Designing a minibinder for a Saprolegniaceae 5'-nucleotidase domain

The binder covers a surface of helices, loops and a short strand, where exposed backbone runs alongside hydrophobic and charged side chains. The target is a 5'-nucleotidase C-terminal domain-containing protein from Saprolegniaceae. All structures and binding outcomes here are computed, not measured.

Target sequence: MRGEESNFGNLVADAIRSELGAQFGLVNGGFVRGDNVHPAKTTVTVGLLEKEMPFPRPAVLIKIKAADLKEAIEQHLRVYPALSGSFPHVSGLRIIYDRSRPEMPAITSFKDEFDNNIDLNAVVLVATTKFVAGGGDGCVAWQKGKLVSTHDQIAEEVVRFIEKKRLLAYPAKEGRLIIVD

Starting binder, 67 residues: MNYDVLTRAERDFLEAVEASGLTDFDDPRNKPMYYDSDGYLQVVSAGAAKELYERVMRKLRAAGLAQ

Here is the predicted structure of the unmutated complex.
Amino acid sequence: MRGEESNFGNLVADAIRSELGAQFGLVNGGFVRGDNVHPAKTTVTVGLLEKEMPFPRPAVLIKIKAADLKEAIEQHLRVYPALSGSFPHVSGLRIIYDRSRPEMPAITSFKDEFDNNIDLNAVVLVATTKFVAGGGDGCVAWQKGKLVSTHDQIAEEVVRFIEKKRLLAYPAKEGRLIIVD
Amino acid sequence: MNYDVLTRAERDFLEAVEASGLTDFDDPRNKPMYYDSDGYLQVVSAGAAKELYERVMRKLRAAGLAQ
């Protein structure tokens, strides 16, 4: 989950986006405590996940200009692959990050899940964590946003989402975030 | 163990339950999230997990493969 798009990261981003009523969702890969990695093909319960979280991680709803959101996501990606815990697991977004010119890495496609361009002047609602919204891991562009509301811990929001959906199936990757080298 | 009386999806679920050590499906926090044989992450509510487990166990008992 920490350094690339993953089923579980996608699930968590979807859950907070849905439960908080946001246009987009984002969680960083480093919210889980333990030995740094949960194997991608193991069985994981939500109860076990709650035990592995190192710190309280309230979900928060923020308002942010889409241009500032794009900048924040670039900040998450600028350290790729060196700091995998900052990797942005997203919901409602489709992103291409182009690193093929290492002197000019940038997001070159910034679209919603319906493949529409996002108006960079629009103010958008984003569900994320209190840690991310505060500019955690040096992603300080998040601080240009404004807090709308504070919600339950991430694990609580995931449980609530699963109980409402009853059954969900997530492919290994959906192409929400593509990195071009 | 090969449980031919179960569908592939039911076998994947049973394997996840056995690997996780789950014993109480009434707690929404004790449901498996697991990878199926097609590589999908399956995510099941407590109620849906309970229904599926009861169906799996009925099939196994009818086949003499469980108590």
């Amino acid at each position: 989950m920490r350094g690339e798009e993953s089923n579980f990261g996608n699930l968590v981003a979807d859950a907070i986006r849905s439960e908080l009523g946001a246009q987009f969702g984002l969680v960083n890969g480093g919210f889980v405590r333990g030995d740094n990695v949960h194997p991608a093909k193991t069985t994981v319960t939500v109860g076990l996940l709650e035990k592995e979280m190192p710190f309280p991680r309230p979900a928060v709803l923020i308002k942010i200009k889409a241009a500032d959101l794009k900048e924040a996501i670039e900040q998450h990606l600028r350290v790729y692959p060196a700091l995998s815990g900052s990797f942005p697991h997203v919901s409602g977004l489709r992103i291409i990050y182009d690193r093929s010119r290492p002197e000019m890495p940038a997001i070159t496609s910034f679209k919603d899940e319906f493949d529409n361009n996002i108006d960079l002047n629009a103010v958008v609602l984003v569900a994320t964590t209190k840690f991310v919204a505060g500019g955690g891991d040096g992603c300080v562009a998040w601080q240009k946003g404004k807090l709308v509301s504070t919600h339950d811990q991430i694990a609580e929001e995931v449980v609530r989402f699963i109980e409402k959906k009853r059954l969900l199936a997530y492919p290994a990757k959906e192409g929400r975030l593509i990195i071009v080298d | 163990m090969n449980y031919d009386v179960l569908t592939r999806a039911e076998r994947d679920f049973l394997e996840a339950v056995e690997a996780s050590g789950l014993t109480d499906f009434d707690d929404p926090r004790n449901k498996p999230m697991y990878y199926d044989s097609d590589g999908y992450l399956q995510v099941v509510s407590a109620g849906a997990a309970k229904e599926l487990y009861e169906r799996v166990m009925r099939k196994l008992r009818a086949a003499g493969l469980a108590q």

At the start, the binder's first strand hydrogen-bonds to the backbone of target V44, and its second runs along target L167 to Y170. Swaps always refer to the binder, and each variant is compared with the baseline, the best design so far.

1. L41Y replaces a second-strand leucine that rests against target N7 and F8 and shares a backbone hydrogen bond with Y170. How does it stack up against the baseline on predicted binding? Behind it. The variant finds no reliable placement on the target, so there are no contacts to explain the loss.

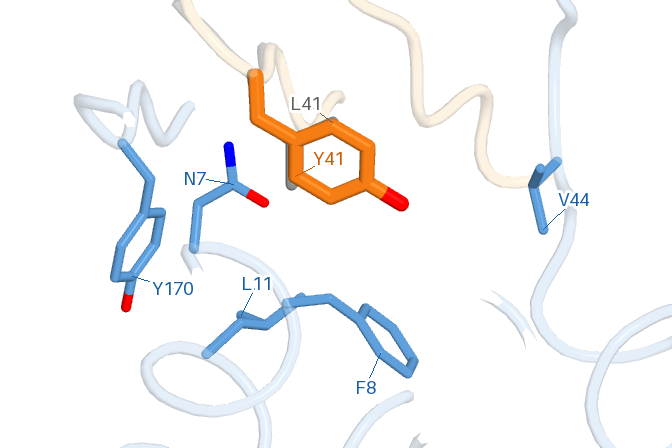
L41Y near target N7, F8 and Y170, with the old side chain gray, the new one orange and target residues blue. Here and below, any dashes link polar atoms that lie close in one sampled model; the description keeps to bonds found in a majority of the models.

2. V44L and S45L alter the end of that strand, where V44 touches target L167, and S45 meets target I162 and E163 and bonds to the R166 backbone. Is the pair predicted to harm or help the complex? It is very harmful. No dependable pose emerges. The extra bulk may crowd this corner, but neither swap can be singled out.

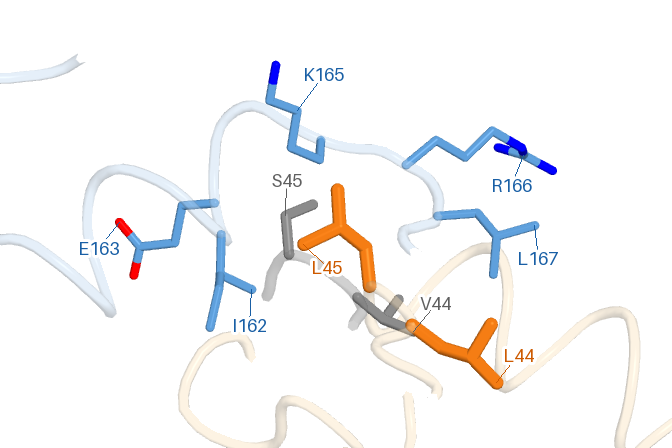
V44L and S45L near target I162, E163, R166 and L167.

3. P32M and Q42M change a residue in each strand: P32 grazes target T43 and V44, and Q42 grazes target L168 and A169. Is this a predicted gain in affinity? Yes, affinity improves, and both swaps enter the baseline. M32 stays peripheral, while M42 settles against target A169. Methionine plausibly suits that small nonpolar neighbor better than glutamine, though the credit belongs to the pair.

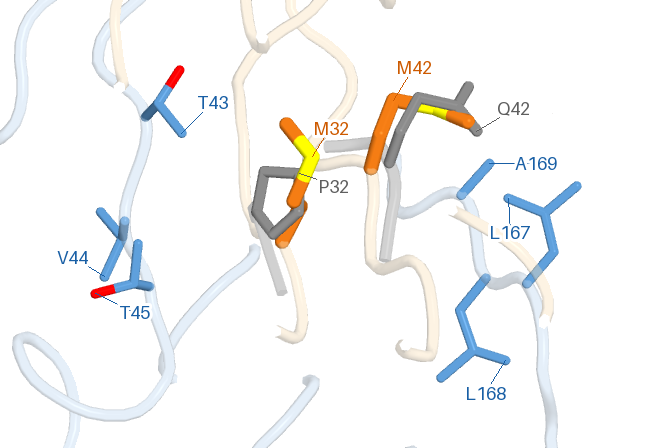
P32M and Q42M near target T43, V44, L168 and A169.

4. V44L, now alone, lengthens the side chain beside target L167. Would the model agree that this makes a better binder? It would, and L44 is kept. It touches the same target leucine, perhaps more snugly in this setting. The result casts suspicion on S45L in variant 2, although the baseline has since changed.

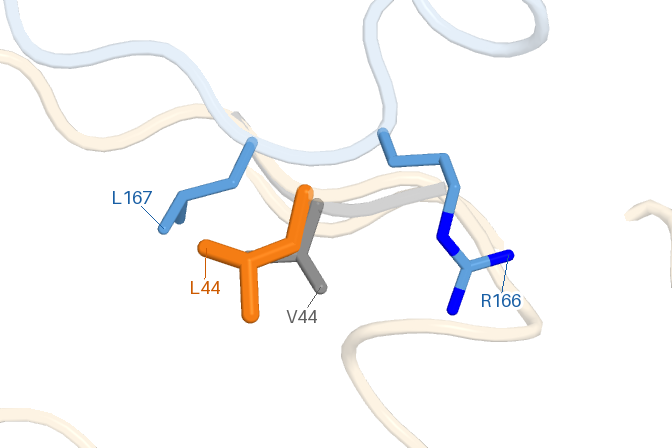
V44L beside target R166 and L167.

5. L41F puts an aromatic ring where leucine meets target N7 and F8. Is predicted binding better, worse or tied? Tied, so the baseline stands. F41 keeps the backbone bond to target Y170 and adds packing against that residue. There appears to be room for a ring, with no clear benefit.

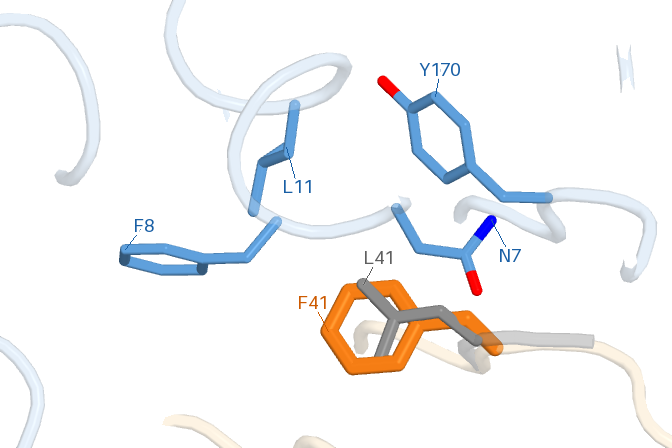
L41F among target N7, F8, L11 and Y170.

6. M32S shrinks a first-strand residue that only brushes target T43 and V44. Where does it stand against the baseline on predicted binding? Behind it. S32 just skims target V44, and binder S45 loses touch with target I162, though other contacts appear. With so little direct contact at position 32, the cost may come through the strand's shape.

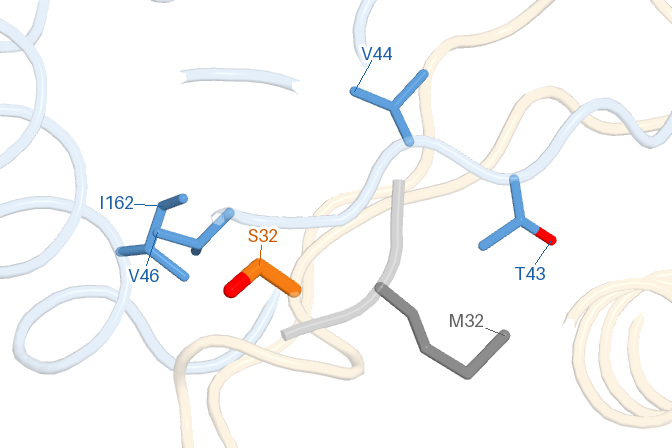
M32S near target T43, V44 and V46.

7. K31S, M32P, L41Y and G47S come together. K31 lies against target V159 and I162 and forms a salt bridge with E163; M32 skims target T43 and V44; L41 meets target N7 and F8; and G47, in the second helix, grazes target R166. Does the set help or harm the modelled complex? It helps, and all four carry forward, restoring the original P32. S31 touches target I162 without the salt bridge, Y41 adds packing against target Y170, and S47 hydrogen-bonds to target E163 and R166. Binder R29 also gains a backbone bond to target V46. These new bonds may outweigh the lost charge pair, but no swap is isolated. Tyrosine at 41, unfavorable in variant 1, evidently fits in this company.

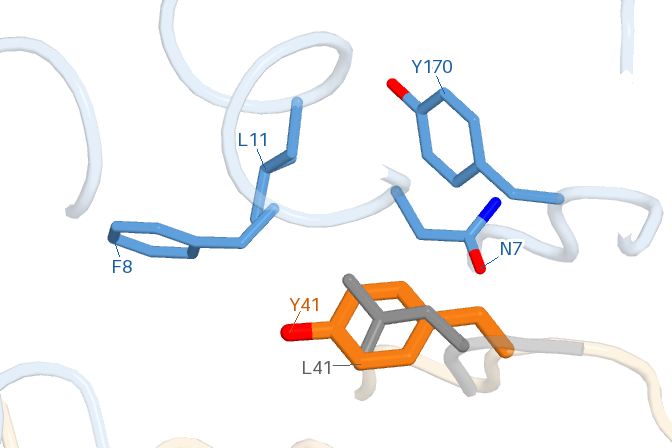
L41Y among target N7, F8, L11 and Y170.

8. A16Y enlarges a first-helix alanine that touches target T43 and bonds to it through the backbone. Does computed affinity rise? No, it is about unchanged, and A16 stays. Y16 still contacts target T43 but lacks the hydrogen bond. Binder M33 loses its backbone bond to target V44 while reaching L11, so gains and losses may cancel.

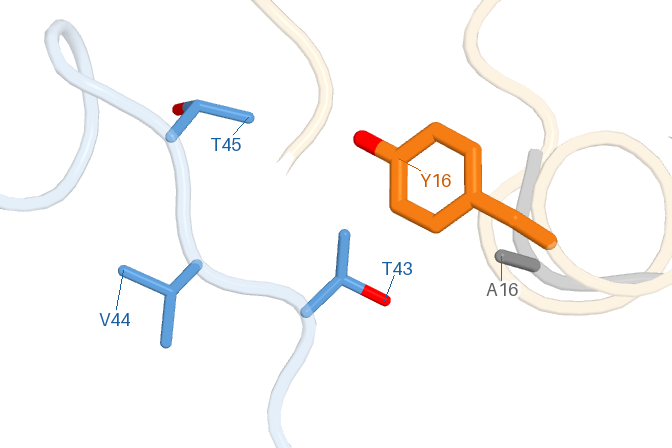
A16Y beside target T43, V44 and T45.

9. R29K and G39P change a loop arginine, which has backbone bonds to target V46 and G47 and a salt bridge to E50, and a second-strand glycine that grazes target A172. Do the predictions support calling this a better binder? No, it binds far worse. K29 keeps the charge but none of those bonds, P39 only skims target P171, and binder Y35 loses its bond to target N7. Proline may distort the strand, or lysine may unseat the loop; the pair cannot tell us which.

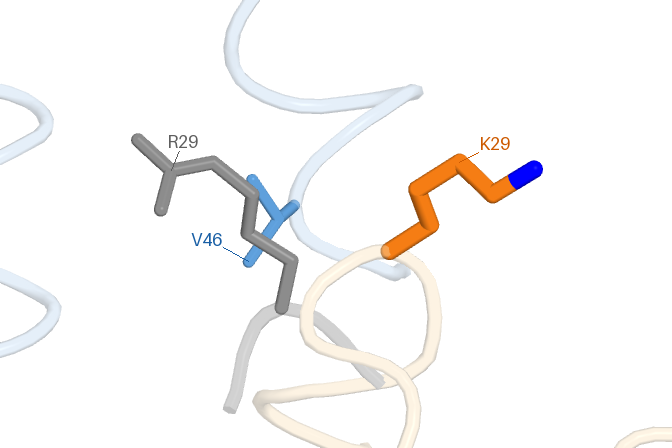
R29K near target V46, with the old binder overlaid on the new pose.

10. R29M and S45A remove the charge paired with target E50 and the hydroxyl beside target I162, E163 and R166. Better, worse or a tie, by prediction? A tie, and neither is adopted. M29 retains the backbone bonds to target V46 and G47 and reaches V159, while A45 retains its bond to target R166. Backbone pairing seems to matter more than the salt bridge, though new hydrophobic contact may compensate.

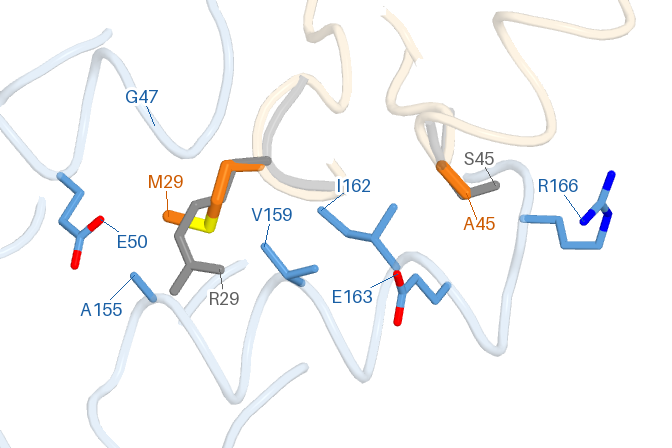
R29M and S45A near target G47, E50, V159, I162 and R166.

11. Y35A strips a first-strand ring that leans on target N7 and hydrogen-bonds to it. How does its modelled binding compare with the baseline's? It falls behind. A35 makes only glancing contact with target H38 and A40, and binder V43 loses its packing against target L168. Alanine probably lacks both the reach and the polar group that N7 calls for.

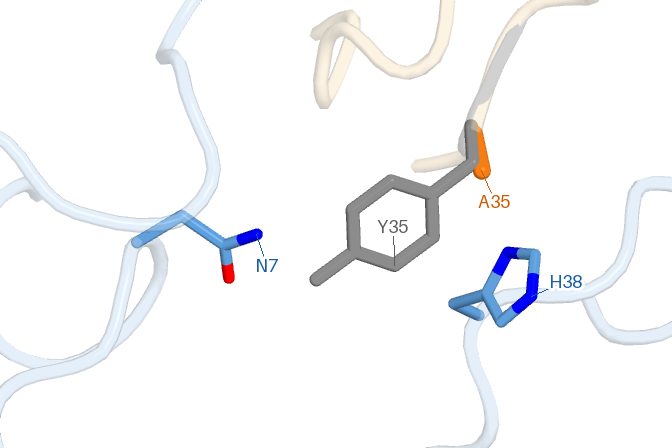
Y35A near target N7 and H38.

12. A16V adds a branch to the alanine against target T43. Is that expected to be harmful or helpful? Neither; it is roughly neutral and is not kept. V16 spreads over target K41, T42 and T43 but loses the hydrogen bond. As with tyrosine, this position seems to tolerate bulk without rewarding it.

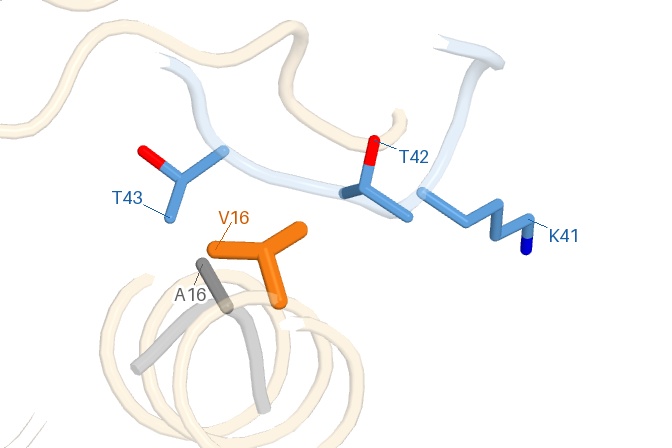
A16V beside target K41, T42 and T43.

13. Y41L and S45L replace the tyrosine against target N7, F8 and Y170 and the serine against target I162, E163 and R166. Is affinity predicted to go up? No, it drops. Both backbone bonds survive and L45 keeps the serine's neighbors, but L41 no longer packs against target Y170, and binder V43 loses target L11. The missing ring or a crowded position 45 could be responsible.

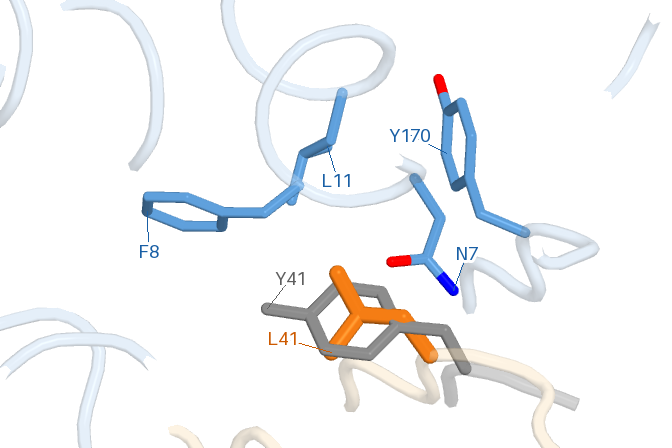
Y41L among target N7, F8, L11 and Y170.

14. P28V and Y34H change a loop proline that grazes target V159 and E163 and a first-strand tyrosine resting on target T43. Would the model back a claim of better binding? No, binding is far worse. The binder shifts: V28 makes no lasting contact, H34 lands by target G47, L49 and E52, and binder R29 loses its backbone bonds to target V46 and G47. Either swap may have upset the alignment of the loop and strand.

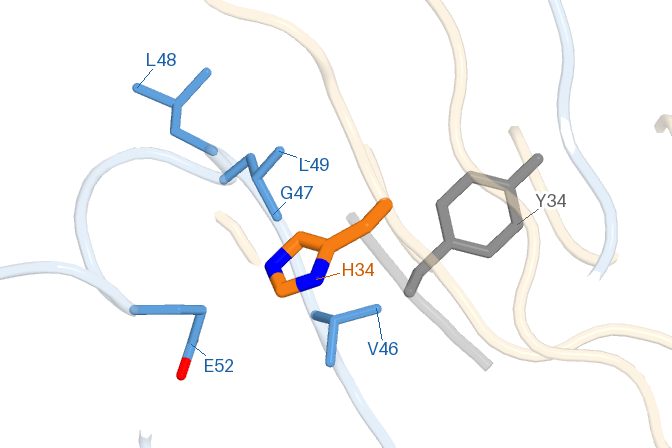
Y34H near target G47, L49 and E52, with the old binder overlaid on the new pose.

15. S31V, Y41L, S45D and S47A replace the serine on target I162, the tyrosine by target F8 and Y170, and the serines around target E163 and R166. Is the predicted result better, worse or level? Far worse. V31 trades target I162 for a backbone bond to V46, L41 loses packing against target Y170, D45 keeps only target R166, and A47 has no stable contact. Binder S20 and L22 also leave target T43 and T45. Losing the S47 hydroxyl and placing an acid near target E163 are both plausible costs, neither tested alone.

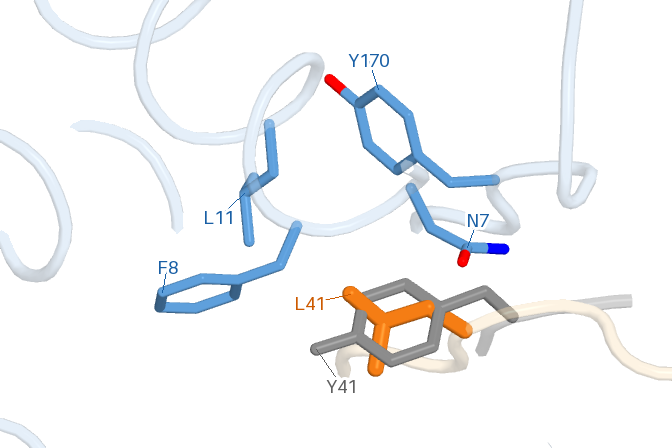
Y41L beside target N7, F8, L11 and Y170.

16. L44V shortens the leucine lying against target L167. How does it measure up to the baseline in predicted binding? Roughly level, so L44 stays. V44 only brushes target L167, while binder S47 gains a backbone bond to target E163. Leucine's advantage in variant 4 apparently depends on the surrounding sequence.

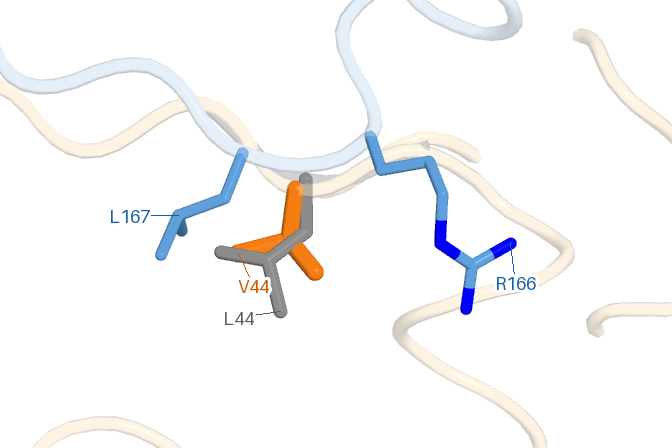
L44V beside target R166 and L167.

The best design is variant 7, which differs from the start by K31S, L41Y, Q42M, V44L and G47S. It is predicted to bind far better than the starting design, with a confidently modelled interface.

Final binder: MNYDVLTRAERDFLEAVEASGLTDFDDPRNSPMYYDSDGYYMVLSASAAKELYERVMRKLRAAGLAQ

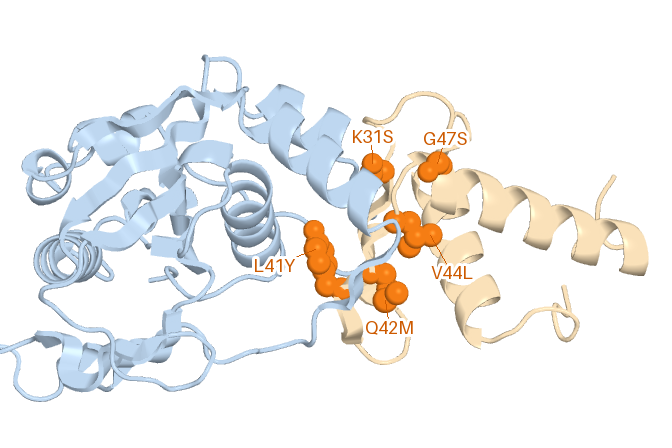
The final complex, with the target pale blue, the binder pale orange and side chains that differ from the start as orange spheres.

What does this target want from a binder? The predictions favor backbone pairing along two edges: binder 29 and 33 with target V44, V46 and G47, and binder 41, 43 and 45 with target Y170, L168 and R166. Nonpolar side chains fill in around those bonds, with M33 by target F8 and L49, V43 by target L11 and I162, M42 on target A169, and leucine or valine at 44 near target L167.

They also favor Y35 reaching target N7 and, in the final setting, Y41 beside target F8 and Y170. Around target I162, E163 and R166, the preferred design has small residues at 31, 45 and 47, with S47 supplying hydrogen bonds and E51 a salt bridge to R166. Position 16 accepts several sizes, and 29 can do without its charge.

The predictions disfavor alanine at 35 and serine at 32. Leucine or aspartate at 45, R29K with G39P, and P28V with Y34H are also best avoided, although these are tested only in combination.